Q: Which surface does this minibinder cover on its target, a DUF1641 domain-containing protein from Pseudomonadota?
Target: MAELPAAAEQVLKMHAPFIHAVVDAVRDRSRIPALLEMLREAESRGWALLVSVVRQILDGQRERTLMLGLDEEDKVIVEAILAGIANPATLPALGNAGDAQAAAPGLATMVMLAARGNVEAFTTLANMAEQMMKAGGDMARLGGIMRRLIDGERDEARLTKGMGELGRKLVRDLLAELERTTLH
Starting binder: NDIEEFLFRLSAFVMVLRMFRAFSEDEAEEFFDSFIEDLDDDEKRRLRRYFKRMLFLMSYFSRRD

Predicted starting complex, target first:
């Protein structure tokens, strides 16, 4: 089996729920009305070419000429859809992509890179923290602890002071990810 | 490679911001644009497209779970 490049892996991870939704609708046509509603919304947000190809697939088209005009990322998506229709075992794994807590691995990675001196990661976190502070509530509290996390603070009780349950859960997951990343 | 890791990290941050309902779609786009301002125009266009998809997919599928 050919090894997928790193960009293709990220595209597939991001689009896994969409790819599954399309393959599910091909296999269970009662799902098509809901999918068409989603496709109409996606089309208005700049997905017109990909949506057009997916509509053709729902109509039974399977030929590689469907991919003419698509950029490389969309070709990866359409190839995964066609492969999944033929063999569901090829579908990309579904994670907790729809769960807000799925952000913890990415945030932890950025914190570790910034702590190790990566300027781009540090600048990204600083800009993000500033915007989070403007949002108020638990988002502002989370933004306010980004520098403390970079500096190595790991005390959950101190870091979550004043946060509601959702914010505390995210910080717990983030701390768990930081601990796991450190051990590697 | 480095751009792919950057996209993943930004998608994670946007998902957190969206979860707490901190930003409208326009505010999230403005926030993202400030992060990519130093990149060339082609990279900016690719990352904006990817970012807008990420916002849509996370909002659409996360709230249905």
């Amino acid at each position: 089996m050919a090894e997928l490049p790193a960009a293709a892996e990220q595209v597939l991870k991001m689009h896994a729920p969409f790819i599954h939704a399309v393959v599910d609708a091909v296999r269970d046509r009662s799902r098509i009305p809901a999918l068409l509603e989603m496709l109409r919304e996606a089309e208005s947000r700049g997905w017109a070419l990909l949506v057009s190809v997916v509509r053709q697939i729902l109509d039974g088209q399977r030929e590689r000429t469907l991919m003419l005009g698509l950029d490389e990322e969309d070709k990866v998506i359409v190839e995964a859809i066609l492969a999944g229709i033929a063999n569901p075992a090829t579908l990309p794994a579904l994670g907790n992509a729809g769960d807000a807590q799925a952000a913890a691995p990415g945030l932890a990675t950025m914190v570790m890179l910034a702590a190790r001196g990566n300027v781009e990661a540090f600048t990204t976190l600083a800009n993000m923290a500033e915007q989070m502070m403007k949002a108020g509530g638990d988002m502002a509290r989370l933004g306010g602890i980004m520098r403390r996390l970079i500096d190595g603070e790991r005390d959950e009780a101190r870091l979550t002071k004043g946060m509601g349950e959702l914010g505390r859960k995210l910080v717990r997951d983030l701390l768990a990810e930081l601990e796991r990343t450190t051990l590697h | 490679n480095d751009i792919e890791e950057f996209l993943f990290r930004l998608s994670a941050f946007v998902m957190v911001l969206r979860m707490f309902r901190a930003f409208s779609e326009d505010e999230a786009e403005e926030f993202f644009d400030s992060f990519i301002e130093d990149l060339d125009d082609d990279e900016k266009r690719r990352l904006r497209r990817y970012f807008k998809r990420m916002l849509f997919l996370m909002s659409y599928f996360s709230r249905r779970d």

A: A largely helical one. Binder helices 1 and 2 lie against a mostly nonpolar patch around the target's Leu107, Met128 and Met139. Helix 3 covers target Phe18, Met38 and Trp47, beside the acidic Asp71, Glu73 and Asp74. All structures and outcomes here are computed, not measured. Each candidate is compared with the template, the best design so far.

Q: Evaluate R9Y, E25W and R53N together: better, worse or equivalent?

A: Far worse, by prediction. In the template, binder Arg9 grazes the target, Glu25 pairs with target Arg45, and Arg53 lies on target Trp47 while pairing with Asp74. The candidate has no reliable pose. Removing the charges behind both salt bridges is a plausible cause.

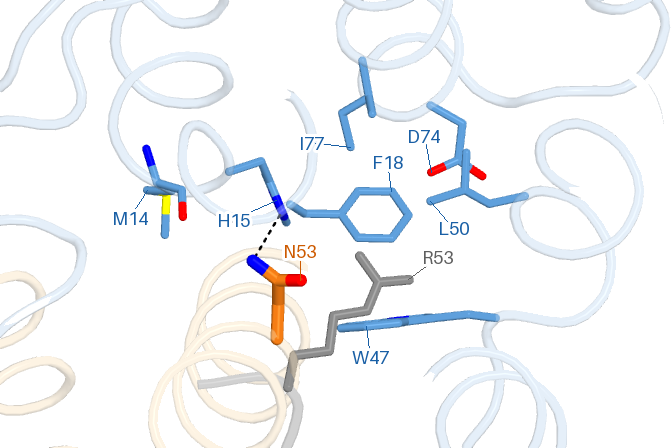
R53N near target Trp47 and Asp74, with the old side chain gray, the new one orange and target residues blue. Throughout, dashed lines are the polar contacts of just the one model drawn; a bond that most other predictions lack is treated as absent in the text.

Q: How does binding shift, if at all, with F31V and F56K?

A: Predicted binding shifts sharply downward. Binder Phe31 rests on target Met128 and Gln131, and Phe56 on Met38, Glu41, Ala42, Arg45 and Trp47. The candidate cannot be placed with confidence. Valine may be too short, or lysine's charge unwelcome beside Arg45.

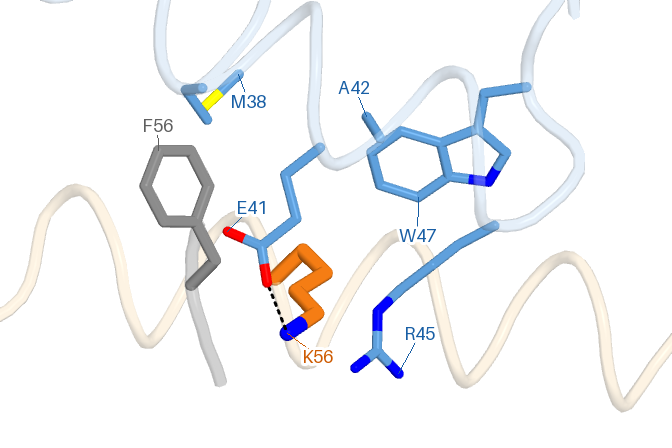
F56K among target Met38, Arg45 and Trp47.

Q: Rank Y50I with F56M against the template.

A: They look equivalent in the predictions, so the template stays. Binder Tyr50 has no steady contact, whereas Ile50 touches target Glu73. Met56 keeps the ring's partners except Glu41, suggesting that a flexible nonpolar chain can serve here, at least alongside Ile50.

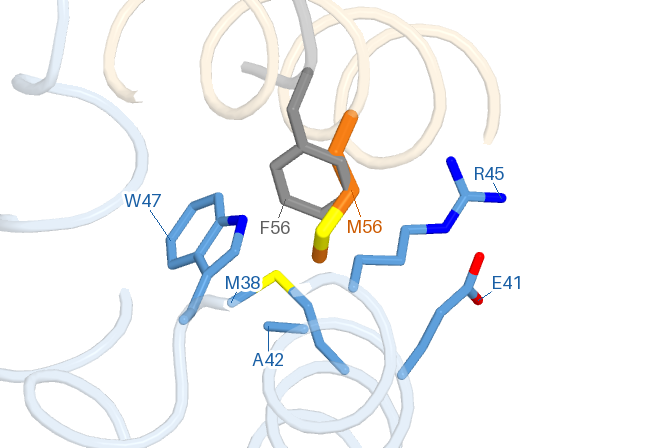
F56M among target Met38, Arg45 and Trp47.

Q: Should I expect L7M and A12T to boost binding?

A: Yes, a boost is predicted, and this becomes the template. Neither original residue makes steady contact. Now Met7 reaches target Ala7, and Thr12 meets Gly106, Leu107 and Met110. The backbone of binder Glu4 and Phe8 also hydrogen-bonds to target Gln10. A little added reach probably seats helix 1 more closely.

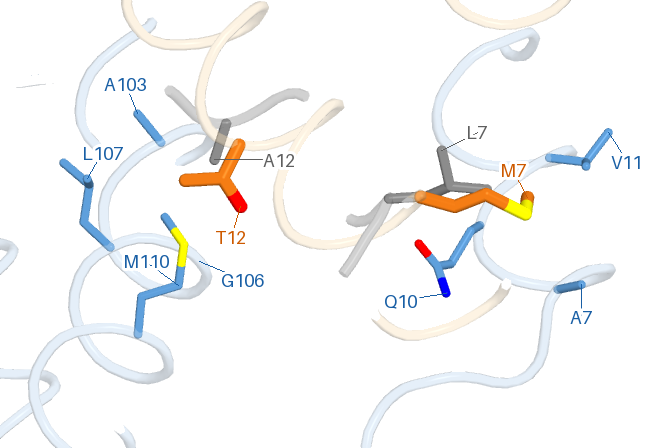
L7M and A12T near target Ala7, Gly106, Leu107 and Met110.

Q: What happens to affinity with F23L and R46K?

A: Predicted affinity holds steady, and the template is unchanged. Binder Phe23 lies against target Gln131 and Ala135, while Leu23 only brushes Gln131. Lys46 drops arginine's salt bridge to target Glu73, but binder Arg49 picks up that partner, which may compensate.

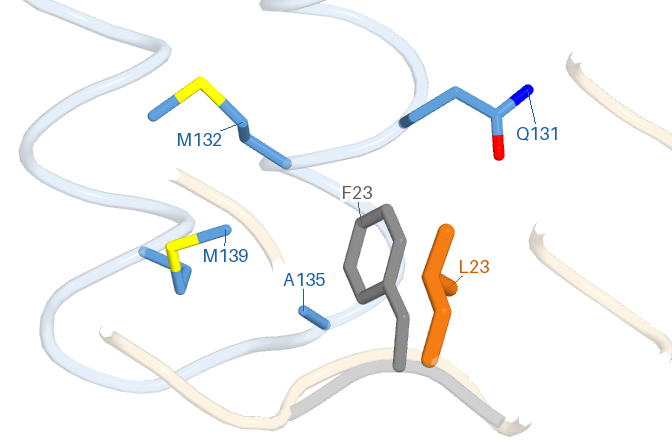
F23L near target Gln131 and Ala135.

Q: Do M54S and F61W give better affinity than the template has?

A: No, poorer affinity is expected. Binder Met54 contacts target Met14, and Phe61 sits against Pro17, Phe18, Ala21 and Met38. No dependable pose emerges for the candidate. Serine gives up nonpolar surface and tryptophan may crowd its site, but their effects cannot be separated.

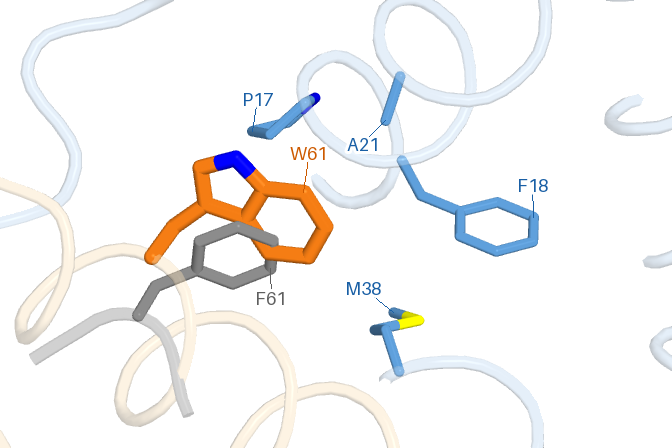
F61W beside target Pro17, Phe18, Ala21 and Met38.

Q: Evaluate R46K with R53Y.

A: A far worse binder is predicted, with its placement uncertain. R46K is tolerated alongside F23L, so suspicion falls on Tyr53. Binder Arg53 lies against target His15 and Trp47 and pairs with Asp74. Tyrosine could offer packing, but no positive charge.

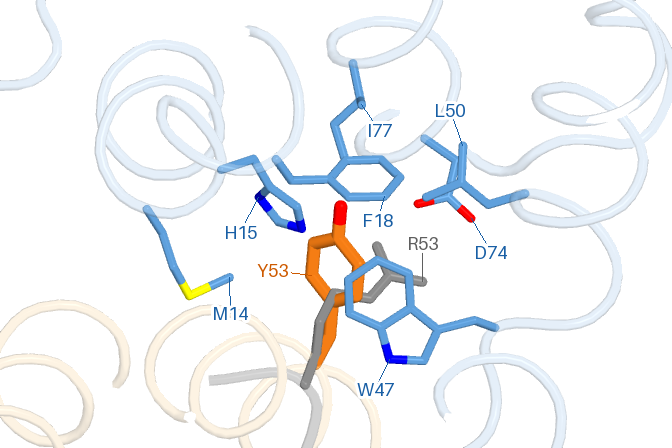
R53Y, laid onto the earlier design's pose, near target His15, Trp47 and Asp74.

Q: How does binding shift with A22V, R53M and F56Y?

A: Downward, in the prediction, and the pose is unresolved. Binder Ala22 touches target Met139, where valine adds bulk. Tyr56 would bring a hydroxyl toward the site around target Met38 and Trp47. Met53 has much of arginine's length but cannot form its salt bridge to Asp74. Any of these could contribute.

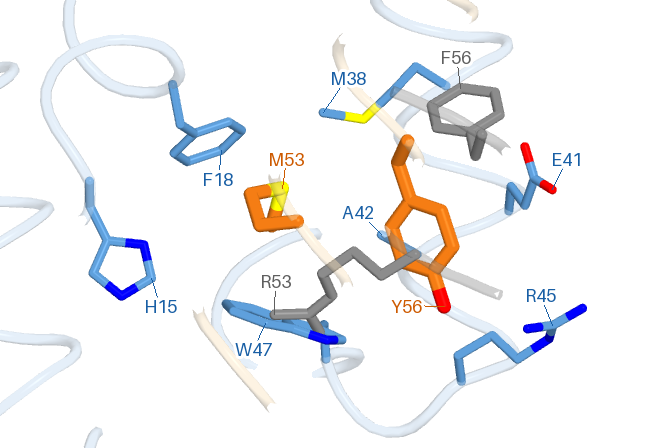
F56Y and R53M near target His15, Met38 and Trp47.

Q: Which binds more strongly, the template or a candidate with T12Y and F56N?

A: The template is predicted to. Binder Thr12 fits against target Gly106, Leu107 and Met110, where tyrosine may be too large. Asn56 is short and polar, probably a poor cover for target Trp47. With no trustworthy pose, both explanations remain inferences.

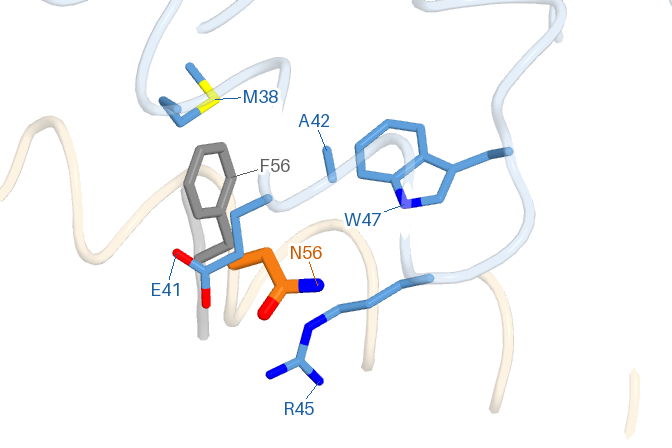
F56N among target Met38, Arg45 and Trp47.

Q: Should I expect a boost from E27I?

A: Yes, the predictions favor it, and it joins the template. Binder Glu27 has no steady partner, whereas Ile27 meets target Ala135, a small nonpolar neighbor that likely suits it. Binder Glu30 gains a salt bridge to target Lys134, and Thr12 reaches Met128. Meanwhile binder Phe23 loses its contacts and Glu25 its bridge to Arg45, so those seem dispensable.

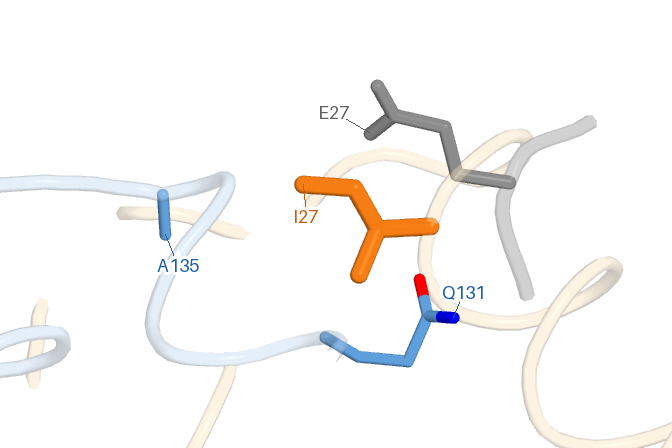
E27I beside target Gln131 and Ala135.

Q: What happens to affinity with F20L, R49K and D65R?

A: Predicted affinity rises greatly, and all three are carried forward. Leu20 keeps phenylalanine's contacts with target Asp138, Met139, Leu166 and Leu170, giving up Leu142 and Gly167. Lys49 preserves the salt bridges to target Asp71 and Asp74, and position 65 has no steady contact before or after. Binder Met7 gains target Val11 and Glu73, and Phe8 gains Gln101. The smaller leucine may let helix 1 settle differently, though no replacement can be credited alone.

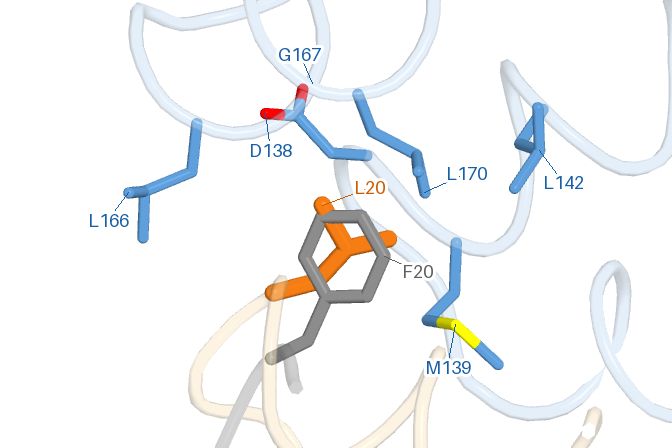
F20L among target Asp138, Met139, Leu166 and Leu170.

Q: Does S34K improve on the template's affinity?

A: No, computed affinity is poorer. Binder Ser34 skims target Asn127 and Gln131, while Lys34 rests against Asn127. Farther away, binder Met7 loses target Val11 and Glu73, and Phe8 loses Gln101, although other contacts form. The local contact does not explain the decline; the rearrangement along helix 1 might.

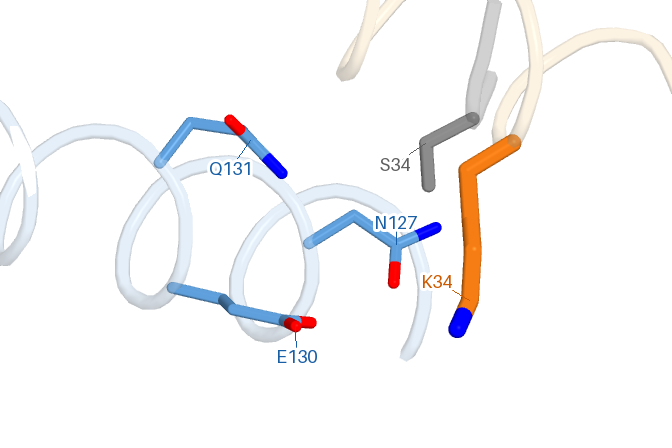
S34K near target Asn127, Glu130 and Gln131.

Q: Evaluate R18D: better, worse or equivalent?

A: Worse, as modelled. Binder Arg18 forms a salt bridge with target Asp99, and Asp18 finds no steady partner. The same Met7 and Phe8 contacts vanish as with S34K. This replacement comes alone, so the cost is its own, probably from reversing the charge near an acidic target loop.

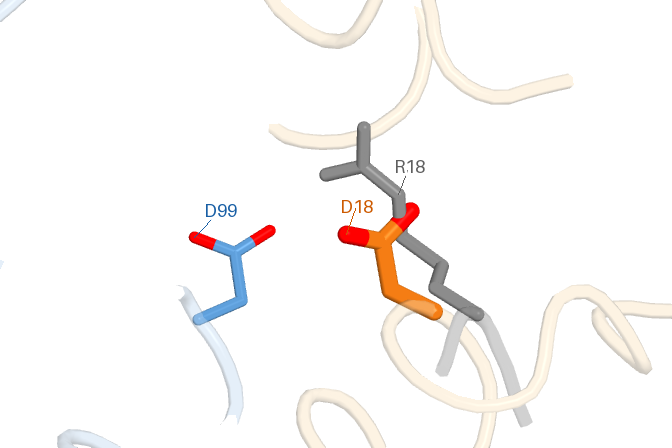
R18D near target Asp99.

Q: How does binding shift with L17F and F31Y?

A: Steeply downward, by prediction. Binder Leu17 touches target Met139, a contact Phe17 fails to keep. Tyr31 retains phenylalanine's partners, target Met128 and Gln131. The binder shifts position, and Glu4 loses its backbone hydrogen bond to target Gln10. A poor fit of the ring at 17 seems likelier, but the new hydroxyl at 31 could matter too.

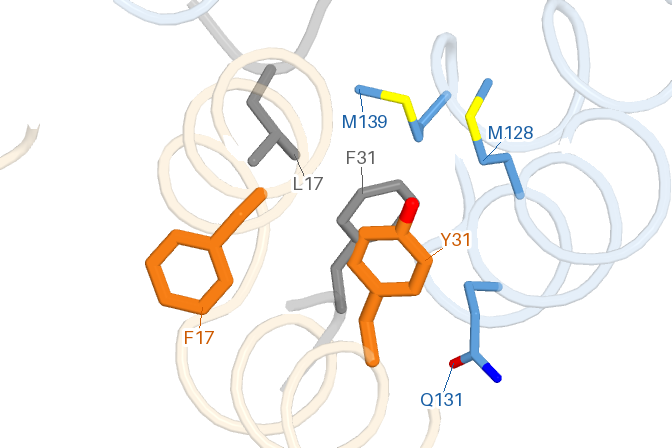
L17F and F31Y near target Met128, Gln131 and Met139.

Q: Rank R46S with F56M against the template.

A: The template is predicted to bind far more strongly. Ser46 loses the salt bridge to target Glu73, while Met56 keeps phenylalanine's partners and adds Met38. Binder Glu4 also loses target Ala6, Ala7 and Gln10. Since F56M is tolerated with Y50I, serine is the likelier culprit. Unlike the lysine tolerated earlier, it removes positive charge near the acidic patch.

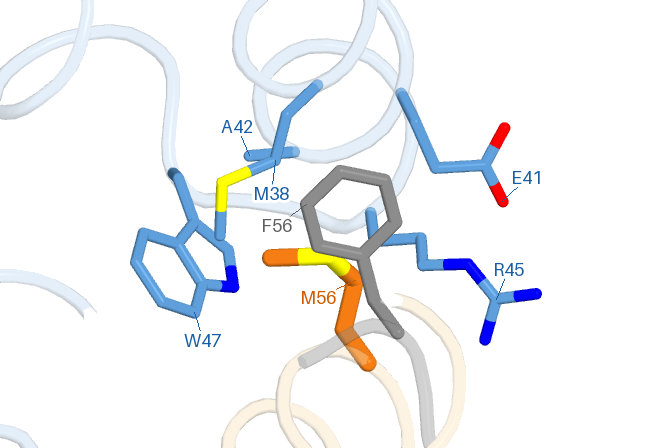
F56M among target Met38, Glu41, Arg45 and Trp47.

Q: Should I expect R9Q and V16I to boost binding?

A: Yes, a gain is predicted, making this the template. Gln9 keeps arginine's contacts with target Met110 and Thr124, including the hydrogen bond to Thr124. Ile16 retains target Leu107 and Met139 and trades Ala103 for Met132. Binder Phe13 also reaches Met132, and Met19 meets Ala103. Isoleucine's extra carbon may fill this nonpolar patch better, though Gln9 could contribute.

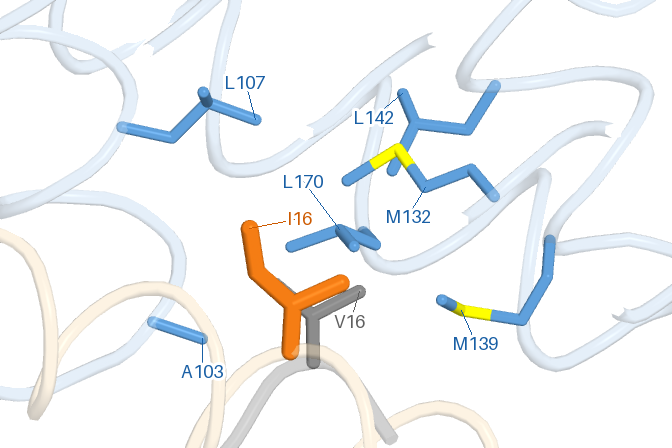
V16I among target Leu107, Met132 and Met139.

Q: What happens to affinity with E4K, F13L and R46E?

A: Predicted affinity falls sharply. Binder Glu4 lies on target Ala6 and Ala7 and hydrogen-bonds through its backbone to Gln10, while Lys4 hardly makes contact. Leu13 keeps target Met128 and Met132. Glu46 replaces a salt bridge with a like charge next to target Glu73. That repulsion and a loosened start to helix 1 are both plausible causes.

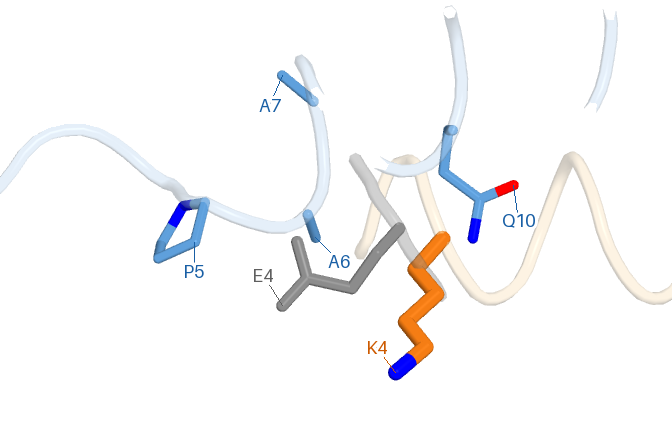
E4K near target Ala6, Ala7 and Gln10.

Q: Which design is best overall?

A: The one carrying L7M, R9Q, A12T, V16I, F20L, E27I, R49K and D65R. It is predicted to bind far better than the start, with a confidently modelled interface.
Final binder: NDIEEFMFQLSTFVMILRMLRAFSEDIAEEFFDSFIEDLDDDEKRRLRKYFKRMLFLMSYFSRRR

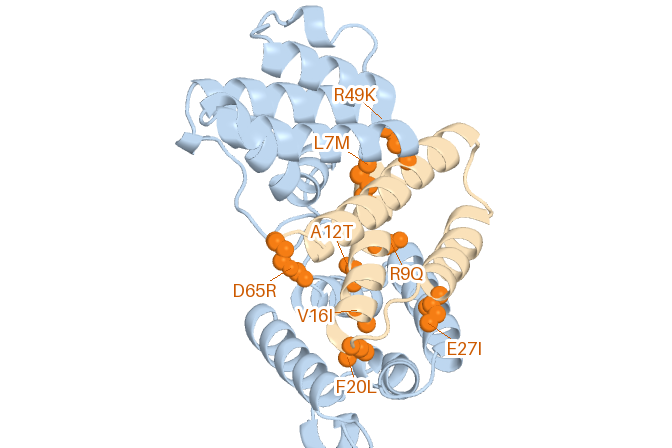
The final complex, with the target pale blue, the binder pale orange and side chains that differ from the start as orange spheres.

Q: What does this target want from a binder?

A: The predictions favor a closely fitted helix 1: Glu4 and Phe8 by target Gln10, Met7 on Ala7, the modest Thr12 on Gly106 and Leu107, and aliphatic side chains at 16, 17 and 20 around Met139. On helix 2, they favor keeping Phe31 over target Met128. Isoleucine beats glutamate at 27, although its contact does not persist in the final model.

On helix 3, they favor positive charges at 46, 49 and 53 facing target Asp71, Glu73 and Asp74, with Arg53 also lying on Trp47. Nonpolar side chains at 54, 56, 57 and 61 cover target Met14, Phe18, Met38 and Trp47.

They disfavor aspartate at 18 and lysine at 34, each tested alone. Evidence from combined replacements also argues against removing the positive charge at 46 or 53, polar residues at 56, and greater bulk at 12, 17 or 61 than the final design carries.